The site on the molybdate ABC transporter substrate-binding protein from Vibrionales posed a problem of mixed chemistry. Serines, asparagines and arginines lay among nonpolar patches built from tryptophan, proline, alanine and methionine. A binder had to cover those patches while replacing the hydrogen bonds that nearby polar groups would otherwise make with water.

Target sequence: MLKKVITTSVISMLCISLNAQANVKIYSASSLTNVMNVLLAEFKTTSDTDVLPIYGGSSSLARQIERGAPADLFISANESWMQHLVKRGSVLQENVFPFTQNQLVLIAPKTSTLEPFAIEDIRDWQTNIGKGRLAIGNPQAVPAGIYARQTLQSLNVWNAMKSLTAPTSNVRMTLALVERGEAPLGIVYKTDALQSKNVQLITEFASTSHDPIRYPLAIVNTSPESLELAAFLQSEKAQEILIQFGFNSLAQ

Starting binder sequence: GLSREMILELAQEAFEELEEILKIEPGLTDEQVKEIMRMLVSQMVEDGEDAEEIYELLLMEYEILRQ

Predicted complex (target, then binder):
């Protein structure tokens, strides 16, 4: 009885092993889906390594990895969940690298006639908002809104502007209000602005005006195939593709 | 407990799931939505201070959405 059960389990485990994909599994923040698909297509032109992307929220992916999901690489949309994995021992700090970063931009509807203005001068803000509101994510709860508040604080205009905001429940809603002309101005990520055909970029905010918006990459499994993909993702070619999507060059 | 930044991200992920549910079930009452919010939070963390904080953030975002 016991020997048959053990033998059956071994055969089942062996069958599972024979069916296991000999591929590199990259767990990537879902906000990176479009650029990652392009990056992986480019990688495929120069490598026979088979890559399987798994997209999801950074917290969900990090929790899966902590519970033993078979990730080879992990790209987080933020530092906090990556550092959680380091603290929990799922990822070694020396295997965490900067991958890319984002920044905030001021947008207006595509049809707007607004020009760049003095963003440190509250009178210019009031003039260009008119009777409307500044669309931002809720600065108490939405990451993009927290970054927006930091930026407006660094410009010394937050106290005057906070009563003129239209808070939203996520950055997608912020973008939509501006796209529809329901807000004359909004603050979103540069990557959001560049993907929309219905907004125009008025100003790029200095990346030093808010906490860094970084996407760290971890090599979770140091196989030769994982190292090959990680090296490509850090290459000049990969960085060129990231810039085309609105991400910034790394400050390494 | 979880850091503030991690709590904010969990609340945002829960809110995205809630938005999808509300698109499928547009006739839910506020009481039914609150019960769904509690269920979503329970799938993410154990009962306690972190769960309460995530729930309060989720409720705040729902209040904005209703307006």
């Amino acid at each position: 009885m016991l020997k048959k059960v053990i033998t059956t389990s071994v055969i089942s485990m062996l069958c599972i092993s024979l069916n296991a994909q000999a591929n590199v599994k990259i767990y990537s923040a879902s906000s990176l889906t479009n650029v990652m698909n392009v990056l992986l297509a480019e990688f495929k032109t120069t490598s026979d390594t088979d890559v399987l992307p798994i997209y999801g929220g950074s917290s969900s992916l990090a929790r899966q990895i902590e519970r033993g999901a078979p990730a080879d690489l992990f790209i987080s949309a933020n530092e906090s969940w990556m550092q959680h994995l380091v603290k929990r021992g799922s990822v070694l700090q020396e295997n965490v690298f900067p991958f890319t970063q984002n920044q905030l931009v001021l947008i207006a509807p595509k049809t707007s006639t607004l020009e760049p203005f003095a963003i440190e001068d509250i009178r210019d803000w009031q003039t260009n908002i008119g009777k409307g509101r500044l669309a931002i994510g809720n600065p108490q709860a939405v990451p993009a809104g927290i970054y927006a508040r930091q930026t407006l604080q660094s410009l010394n205009v937050w106290n005057a502007m906070k009563s003129l905001t239209a808070p939203t429940s996520n950055v997608r809603m912020t973008l939509a209000l501006v796209e529809r002309g329901e807000a004359p101005l909004g603050i979103v990520y540069k990557t959001d602005a560049l993907q929309s055909k219905n907004v125009q970029l008025i100003t790029e905010f200095a990346s030093t005006s808010h906490d860094p918006i970084r996407y760290p990459l971890a090599i979770v499994n140091t196989s030769p195939e994982s190292l090959e993909l990680a090296a490509f993702l850090q290459s000049e070619k990969a960085q060129e593709i990231l810039i085309q999507f609105g991400f910034n060059s790394l400050a390494q | 407990g979880l850091s503030r930044e991690m709590i904010l991200e969990l609340a945002q992920e829960a809110f995205e799931e809630l938005e999808e549910i509300l698109k499928i079930e547009p006739g839910l009452t506020d009481e039914q939505v609150k019960e769904i919010m509690r269920m979503l939070v329970s799938q993410m963390v154990e009962d306690g201070e972190d769960a309460e904080e995530i729930y309060e953030l989720l409720l705040m975002e729902y209040e904005i959405l209703r307006q």

This 67-residue minibinder faced the target with helices 1 and 3, and each step mutated the running best. All structures were computed, and each effect reflects how a prediction model scored the interface, not a measurement.

## Step 1: Phe15Gln+Glu19Ser

In binder helix 1, Phe15 rested against target Ser169 and Met173, while Glu19 hydrogen-bonded to target Asn170 and formed a salt bridge with Arg172. Replacing both decreased predicted affinity. The variant could not be placed reliably on the target. Losing nonpolar cover or the charge pair could each have been responsible.

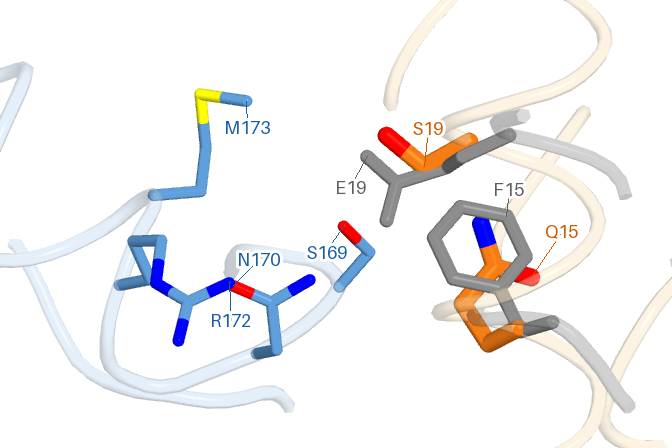
Phe15Gln+Glu19Ser, with old side chains gray, new ones orange, and target Ser169, Asn170, Arg172 and Met173 blue. Dashes in these pictures mark polar contacts in a single prediction; the text counts only contacts that most of the models share.

## Step 2: Gln12Met+Phe15Tyr

Binder Gln12, in helix 1, touched target Pro143 and hydrogen-bonded to the Ser169 backbone, beside the patch covered by binder Phe15. The pair was predicted to diminish binding, and no dependable arrangement emerged. Methionine lacks glutamine's amide and tyrosine adds a hydroxyl that needs a partner, so either might have been costly.

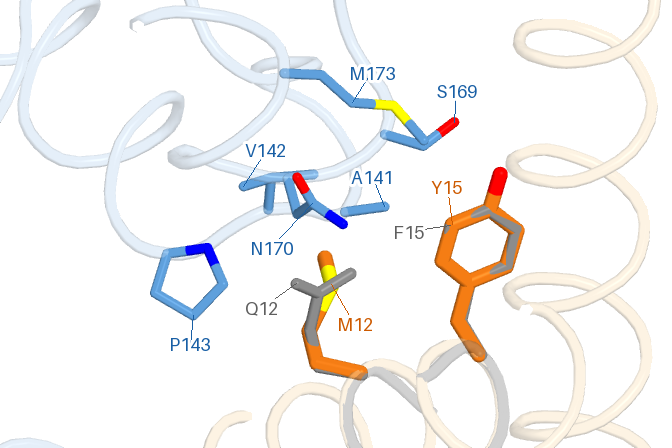
Gln12Met+Phe15Tyr, laid onto the earlier design's pose, near target Pro143, Ser169 and Met173.

## Step 3: Arg4Pro

Near the start of helix 1, binder Arg4 donated a hydrogen bond to the backbone of target Gln140. With proline, predicted binding was essentially unchanged, and arginine stayed. Pro4 made no persistent contact, suggesting that the bond contributed little. Proline is also usually best tolerated in a helix's first turn.

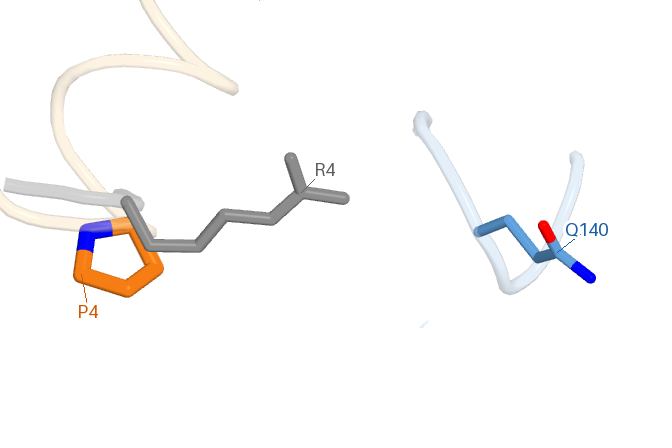
Arg4Pro beside target Gln140.

## Step 4: Glu5Lys+Glu13Phe

Binder Glu5 hydrogen-bonded to target Ser80. Farther along helix 1, Glu13 lay against target Gly57 and Ser59, bonded to the Ser59 backbone and side chain, and paired with Arg63. The double mutant was inferior by the score, and its placement was uncertain. Phenylalanine cannot reproduce that polar network, a plausible cause, although the charge reversal at position 5 may also have mattered.

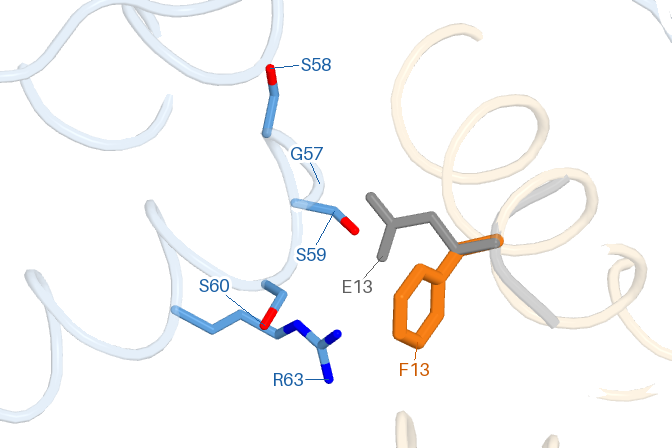
Glu13Phe, laid onto the earlier design's pose, near target Gly57, Ser58, Ser59, Ser60 and Arg63.

## Step 5: Gln12Tyr

This time binder Gln12, the partner of target Pro143 and Ser169, changed alone. Predicted binding was reduced, leaving the starting design as the running best. No trustworthy contacts could be assigned. The rigid ring probably could not match the amide's fit or its bond to the target backbone.

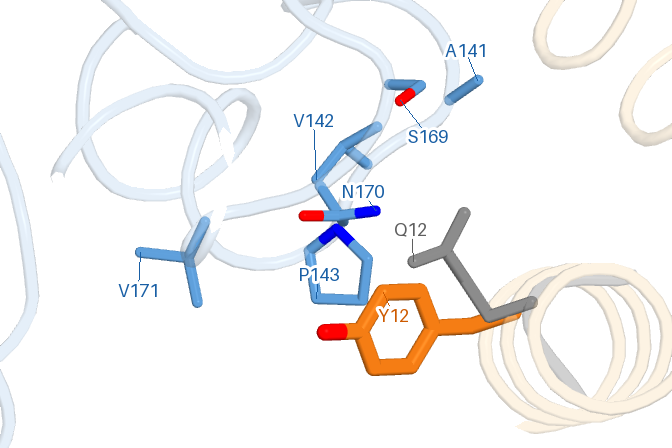
Gln12Tyr among target Ala141, Val142, Pro143, Ser169 and Asn170.

## Step 6: Glu61His

In helix 3, binder Glu61 sat against target Ala141 and Ser169 and hydrogen-bonded through its own backbone to Ser169. Predicted affinity increased greatly with histidine, and this variant became the running best.

His61 kept the same contacts. Elsewhere, binder Met6 gained contact with target Ser80, binder Glu9 stopped packing against target Trp81, and binder Glu13 lost its salt bridge to target Arg63. These shifts did not explain the gain. Possibly a largely neutral ring was easier to bury beside alanine than a carboxylate.

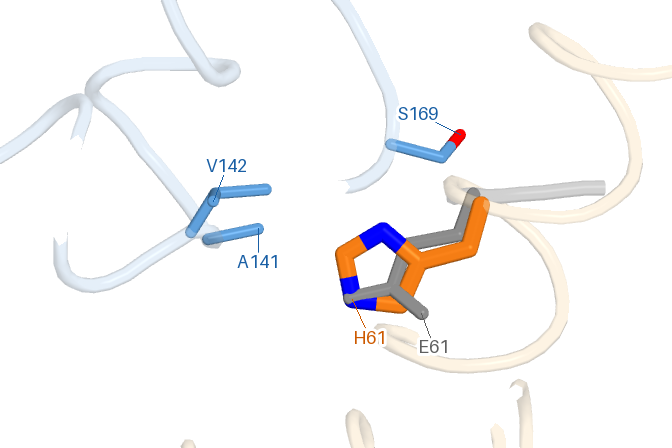
Glu61His beside target Ala141, Val142 and Ser169.

## Step 7: Ile64Ser

Binder Ile64, a turn farther along helix 3, nestled against target Asn138 and Thr168. Serine was predicted to diminish binding sharply. It only grazed target Pro167 and Ser169, suggesting that this spot needed isoleucine's nonpolar bulk despite its polar neighbors.

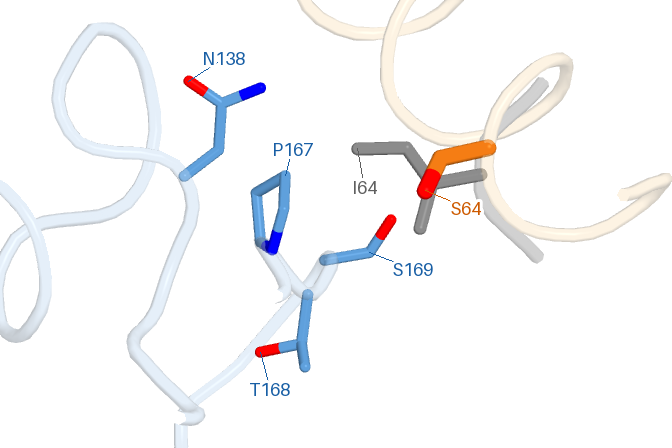
Ile64Ser with target Asn138, Pro167, Thr168 and Ser169.

## Step 8: Glu9Asp+Leu40Ile

Binder Glu9, in helix 1, hydrogen-bonded to target Asn78 and Trp81 and leaned on Asn78. Binder Leu40, in helix 2, had no lasting target contact. The pair proved superior by the score, and both mutations were carried forward.

Asp9 preserved the hydrogen bonds and now packed against target Trp81, while Ile40 remained out of contact. The shorter acid may have made the same bonds with less flexibility to lose, but an effect of Ile40 on the fold could not be excluded.

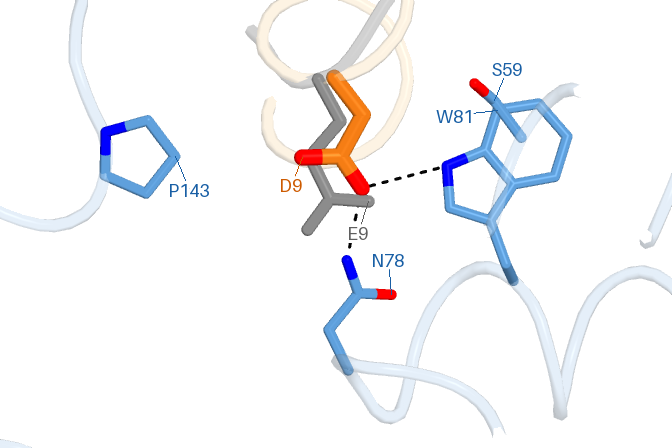
Glu9Asp near target Ser59, Asn78, Trp81 and Pro143.

## Step 9: Glu5Asp

In the running best, binder Glu5 touched target Asn78 and Ser80 and hydrogen-bonded to the latter. Shortening it left predicted affinity about level, so glutamate stayed. Asp5 retained only the hydrogen bond, implying that the extra packing was dispensable.

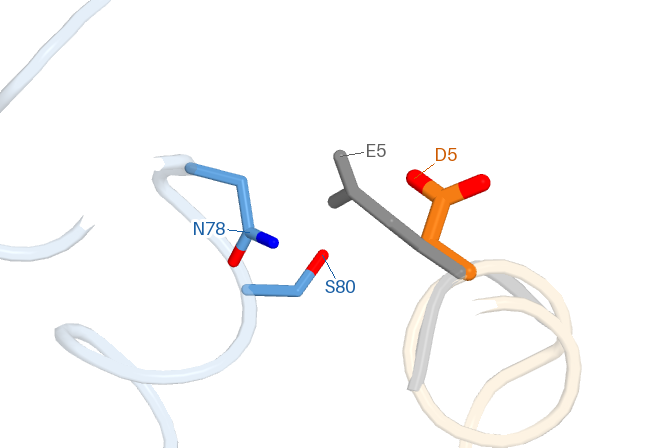
Glu5Asp beside target Asn78 and Ser80.

## Step 10: Leu65Tyr

Near the end of helix 3, binder Leu65 met target Met173. Predicted binding was about the same with tyrosine, which was not adopted. Tyr65 still covered that methionine, and binder Ile64 gained contact with target Pro167. The position appeared to accept differently shaped side chains that offered nonpolar surface.

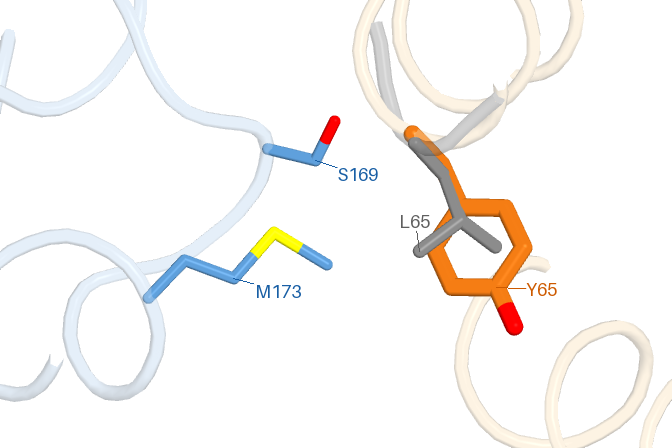
Leu65Tyr near target Ser169 and Met173.

## Step 11: Met6Phe+Ile64Leu

Binder Met6, in helix 1, lay across target Ser80, Trp81 and His84, while binder Ile64 contacted target Asn138 and Thr168. Together the mutations decreased predicted affinity steeply. The modelled complex was too uncertain to interpret. Both replacements were hydrophobic, which pointed to shape: a rigid ring at position 6, altered branching at 64, or both.

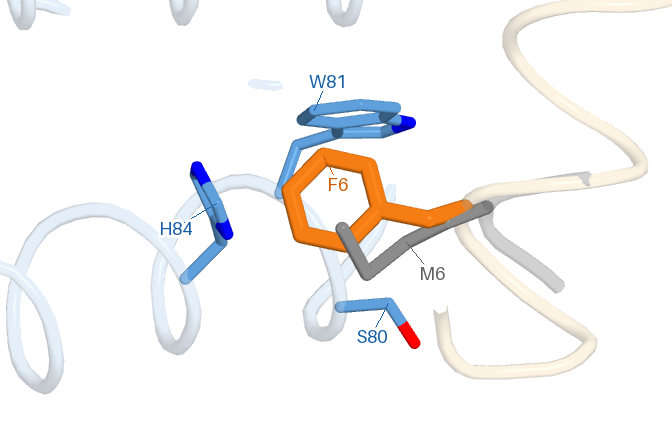
Met6Phe, laid onto the earlier design's pose, with target Ser80, Trp81 and His84.

## Step 12: Asp9Ala+Gln12Lys

Binder Asp9 hydrogen-bonded to target Asn78 and Trp81, and binder Gln12 to the backbone of target Ser169. The variant was far inferior by the score and had no well-defined position on the target. Alanine cannot make aspartate's side-chain bonds, and lysine may have brought an unpaired charge beside target Pro143. Their separate costs remained unknown.

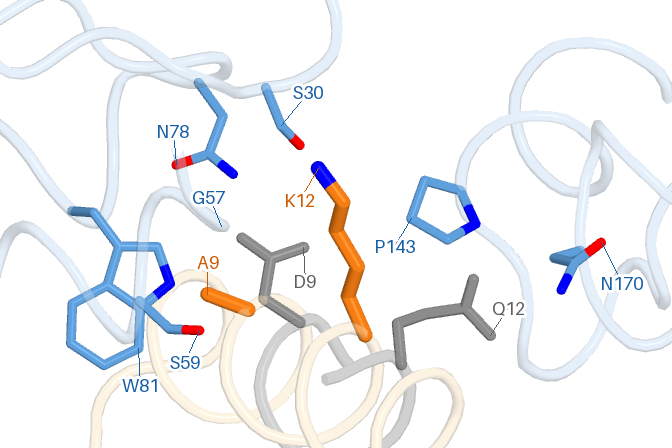
Asp9Ala+Gln12Lys, laid onto the earlier design's pose, near target Asn78, Trp81, Pro143 and Asn170.

## Step 13: Leu8Lys

Binder Leu8, in helix 1, covered target Ala141 and Ile146. Lysine strongly reduced predicted binding, and no reliable docking geometry remained. The likely problem was a charge placed against a nonpolar patch that could not compensate for lost water.

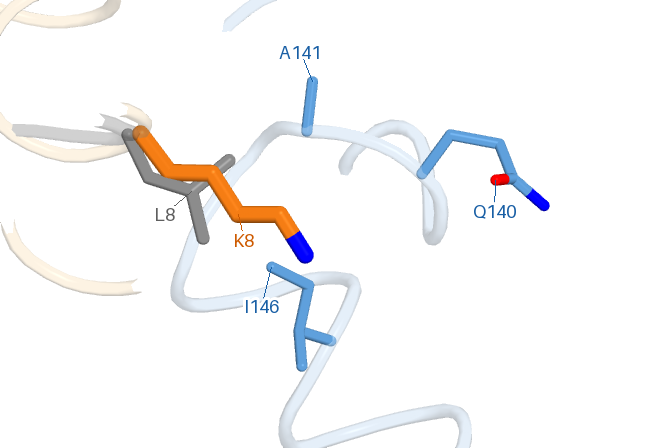
Leu8Lys with target Gln140, Ala141 and Ile146.

## Step 14: Leu10Phe+Met60Val

Binder Leu10, in helix 1, contacted target Ser59 and Trp81. Binder Met60, in helix 3, merely brushed target Asn138, Gln140, Ala141 and Ser169. Predicted affinity decreased when both changed.

Phe10 lay against target Arg63 and Trp81, Val60 stayed peripheral, and binder Ser3 gained a hydrogen bond to target Ser80. However, binder Met6, Gln12 and Phe15 lost packing against target Ser80, Pro143 and Met173, respectively. Either mutation may have shifted how helix 1 was seated.

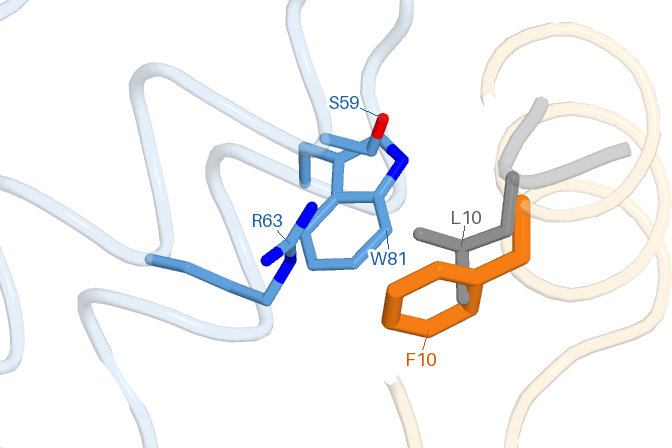
Leu10Phe beside target Ser59, Arg63 and Trp81.

## Step 15: Leu10Met+Leu65Met

Binder Leu10 still touched target Ser59 and Trp81, and binder Leu65 touched target Met173. The two methionines were predicted to boost binding and joined the running best.

Met10 reached target Arg63 and Trp81, while Met65 stayed against target Met173. Binder Gln12 gained contact with target Val142, and binder Glu19 recovered the hydrogen bond to target Asn170 seen at the start. Flexible chains may have fitted without displacing their neighbors, though neither mutation was tested alone.

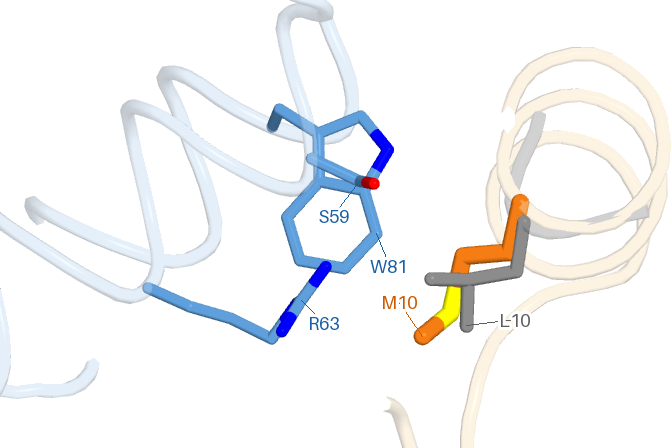
Leu10Met beside target Ser59, Arg63 and Trp81.

## Step 16: Glu19Asp+Gln43Met

Binder Glu19 bonded to target Asn170 and paired with Arg172, whereas binder Gln43, in helix 2, only skimmed target Arg63. Predicted binding was greatly reduced.

Asp19 scarcely reached target Asn170, and Met43 made no consistent contact. Binder Glu16 took up a salt bridge with target Arg172, but binder Phe15 lost target Met173. Binder His61 left target Ala141 and bonded to Ser169 through its side chain instead of its backbone. Aspartate was plausibly too short to hold the original arrangement, though Met43 may have contributed.

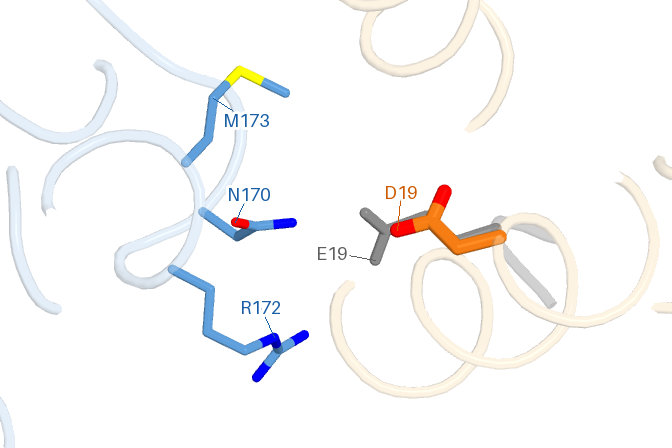
Glu19Asp near target Asn170, Arg172 and Met173.

## Step 17: Glu5His+Asp9Tyr

Binder Glu5 hydrogen-bonded to target Ser80, and binder Asp9 to target Asn78 and Trp81. Exchanging both acids for rings was predicted to diminish binding.

His5 made only glancing contact with target Ser80, and Tyr9 rested on target Asn78 and Pro143 without the former hydrogen bonds. That packing, and a new bond from the binder's Met6 backbone to target Trp81, apparently did not offset the losses.

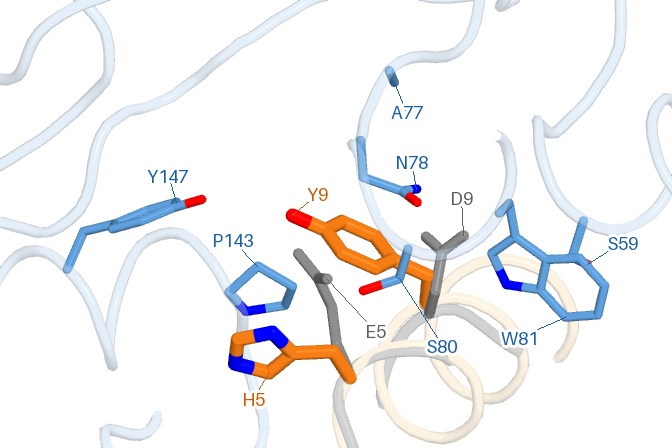
Glu5His+Asp9Tyr among target Asn78, Ser80, Trp81 and Pro143.

## The resulting design

The best design overall came from step 15 and carried Glu9Asp+Leu10Met+Leu40Ile+Glu61His+Leu65Met. It was far superior to the start by the score, with a confidently predicted interface.

Final binder sequence: GLSREMILDMAQEAFEELEEILKIEPGLTDEQVKEIMRMIVSQMVEDGEDAEEIYELLLMHYEIMRQ

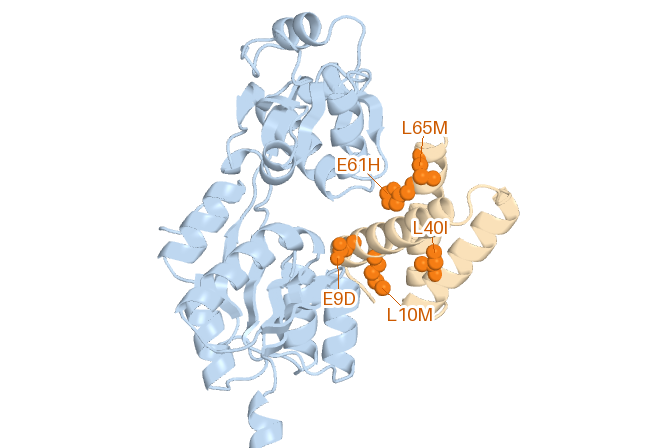
The whole final complex, with the target pale blue, the binder pale orange, and side chains that differ from the start as orange spheres.

## What the predictions favored

Along binder helix 1, the predictions favored polar groups of suitable reach: Asp9 for target Asn78 and Trp81, Gln12 for the target Ser169 backbone, Glu13 for target Ser58 through Ser60, and Glu19 for target Asn170 and Arg172. Between them, binder Met6 and Met10 covered target Trp81, binder Leu8 covered target Ala141, and binder Phe15 covered target Met173. Of these positions, only 8 and 12 were tested singly, so the other preferences were less certain.

On helix 3, the clearest predicted gain came from histidine in place of glutamate at 61, against target Ala141 and Ser169. Isoleucine was favored at 64, against target Asn138 and Thr168. Binder position 65 accepted several side chains with nonpolar surface, and positions 4 and 5 in helix 1 also allowed some change.

The predictions argued against a lysine at binder position 8, a tyrosine ring at 12 and a small polar residue at 64. Paired mutations also cautioned against aromatic rings at 6, 9, 10 and 13 and shorter side chains at 19. Overall, they favored close nonpolar cover interleaved with acids and an amide just long enough to reach their partners.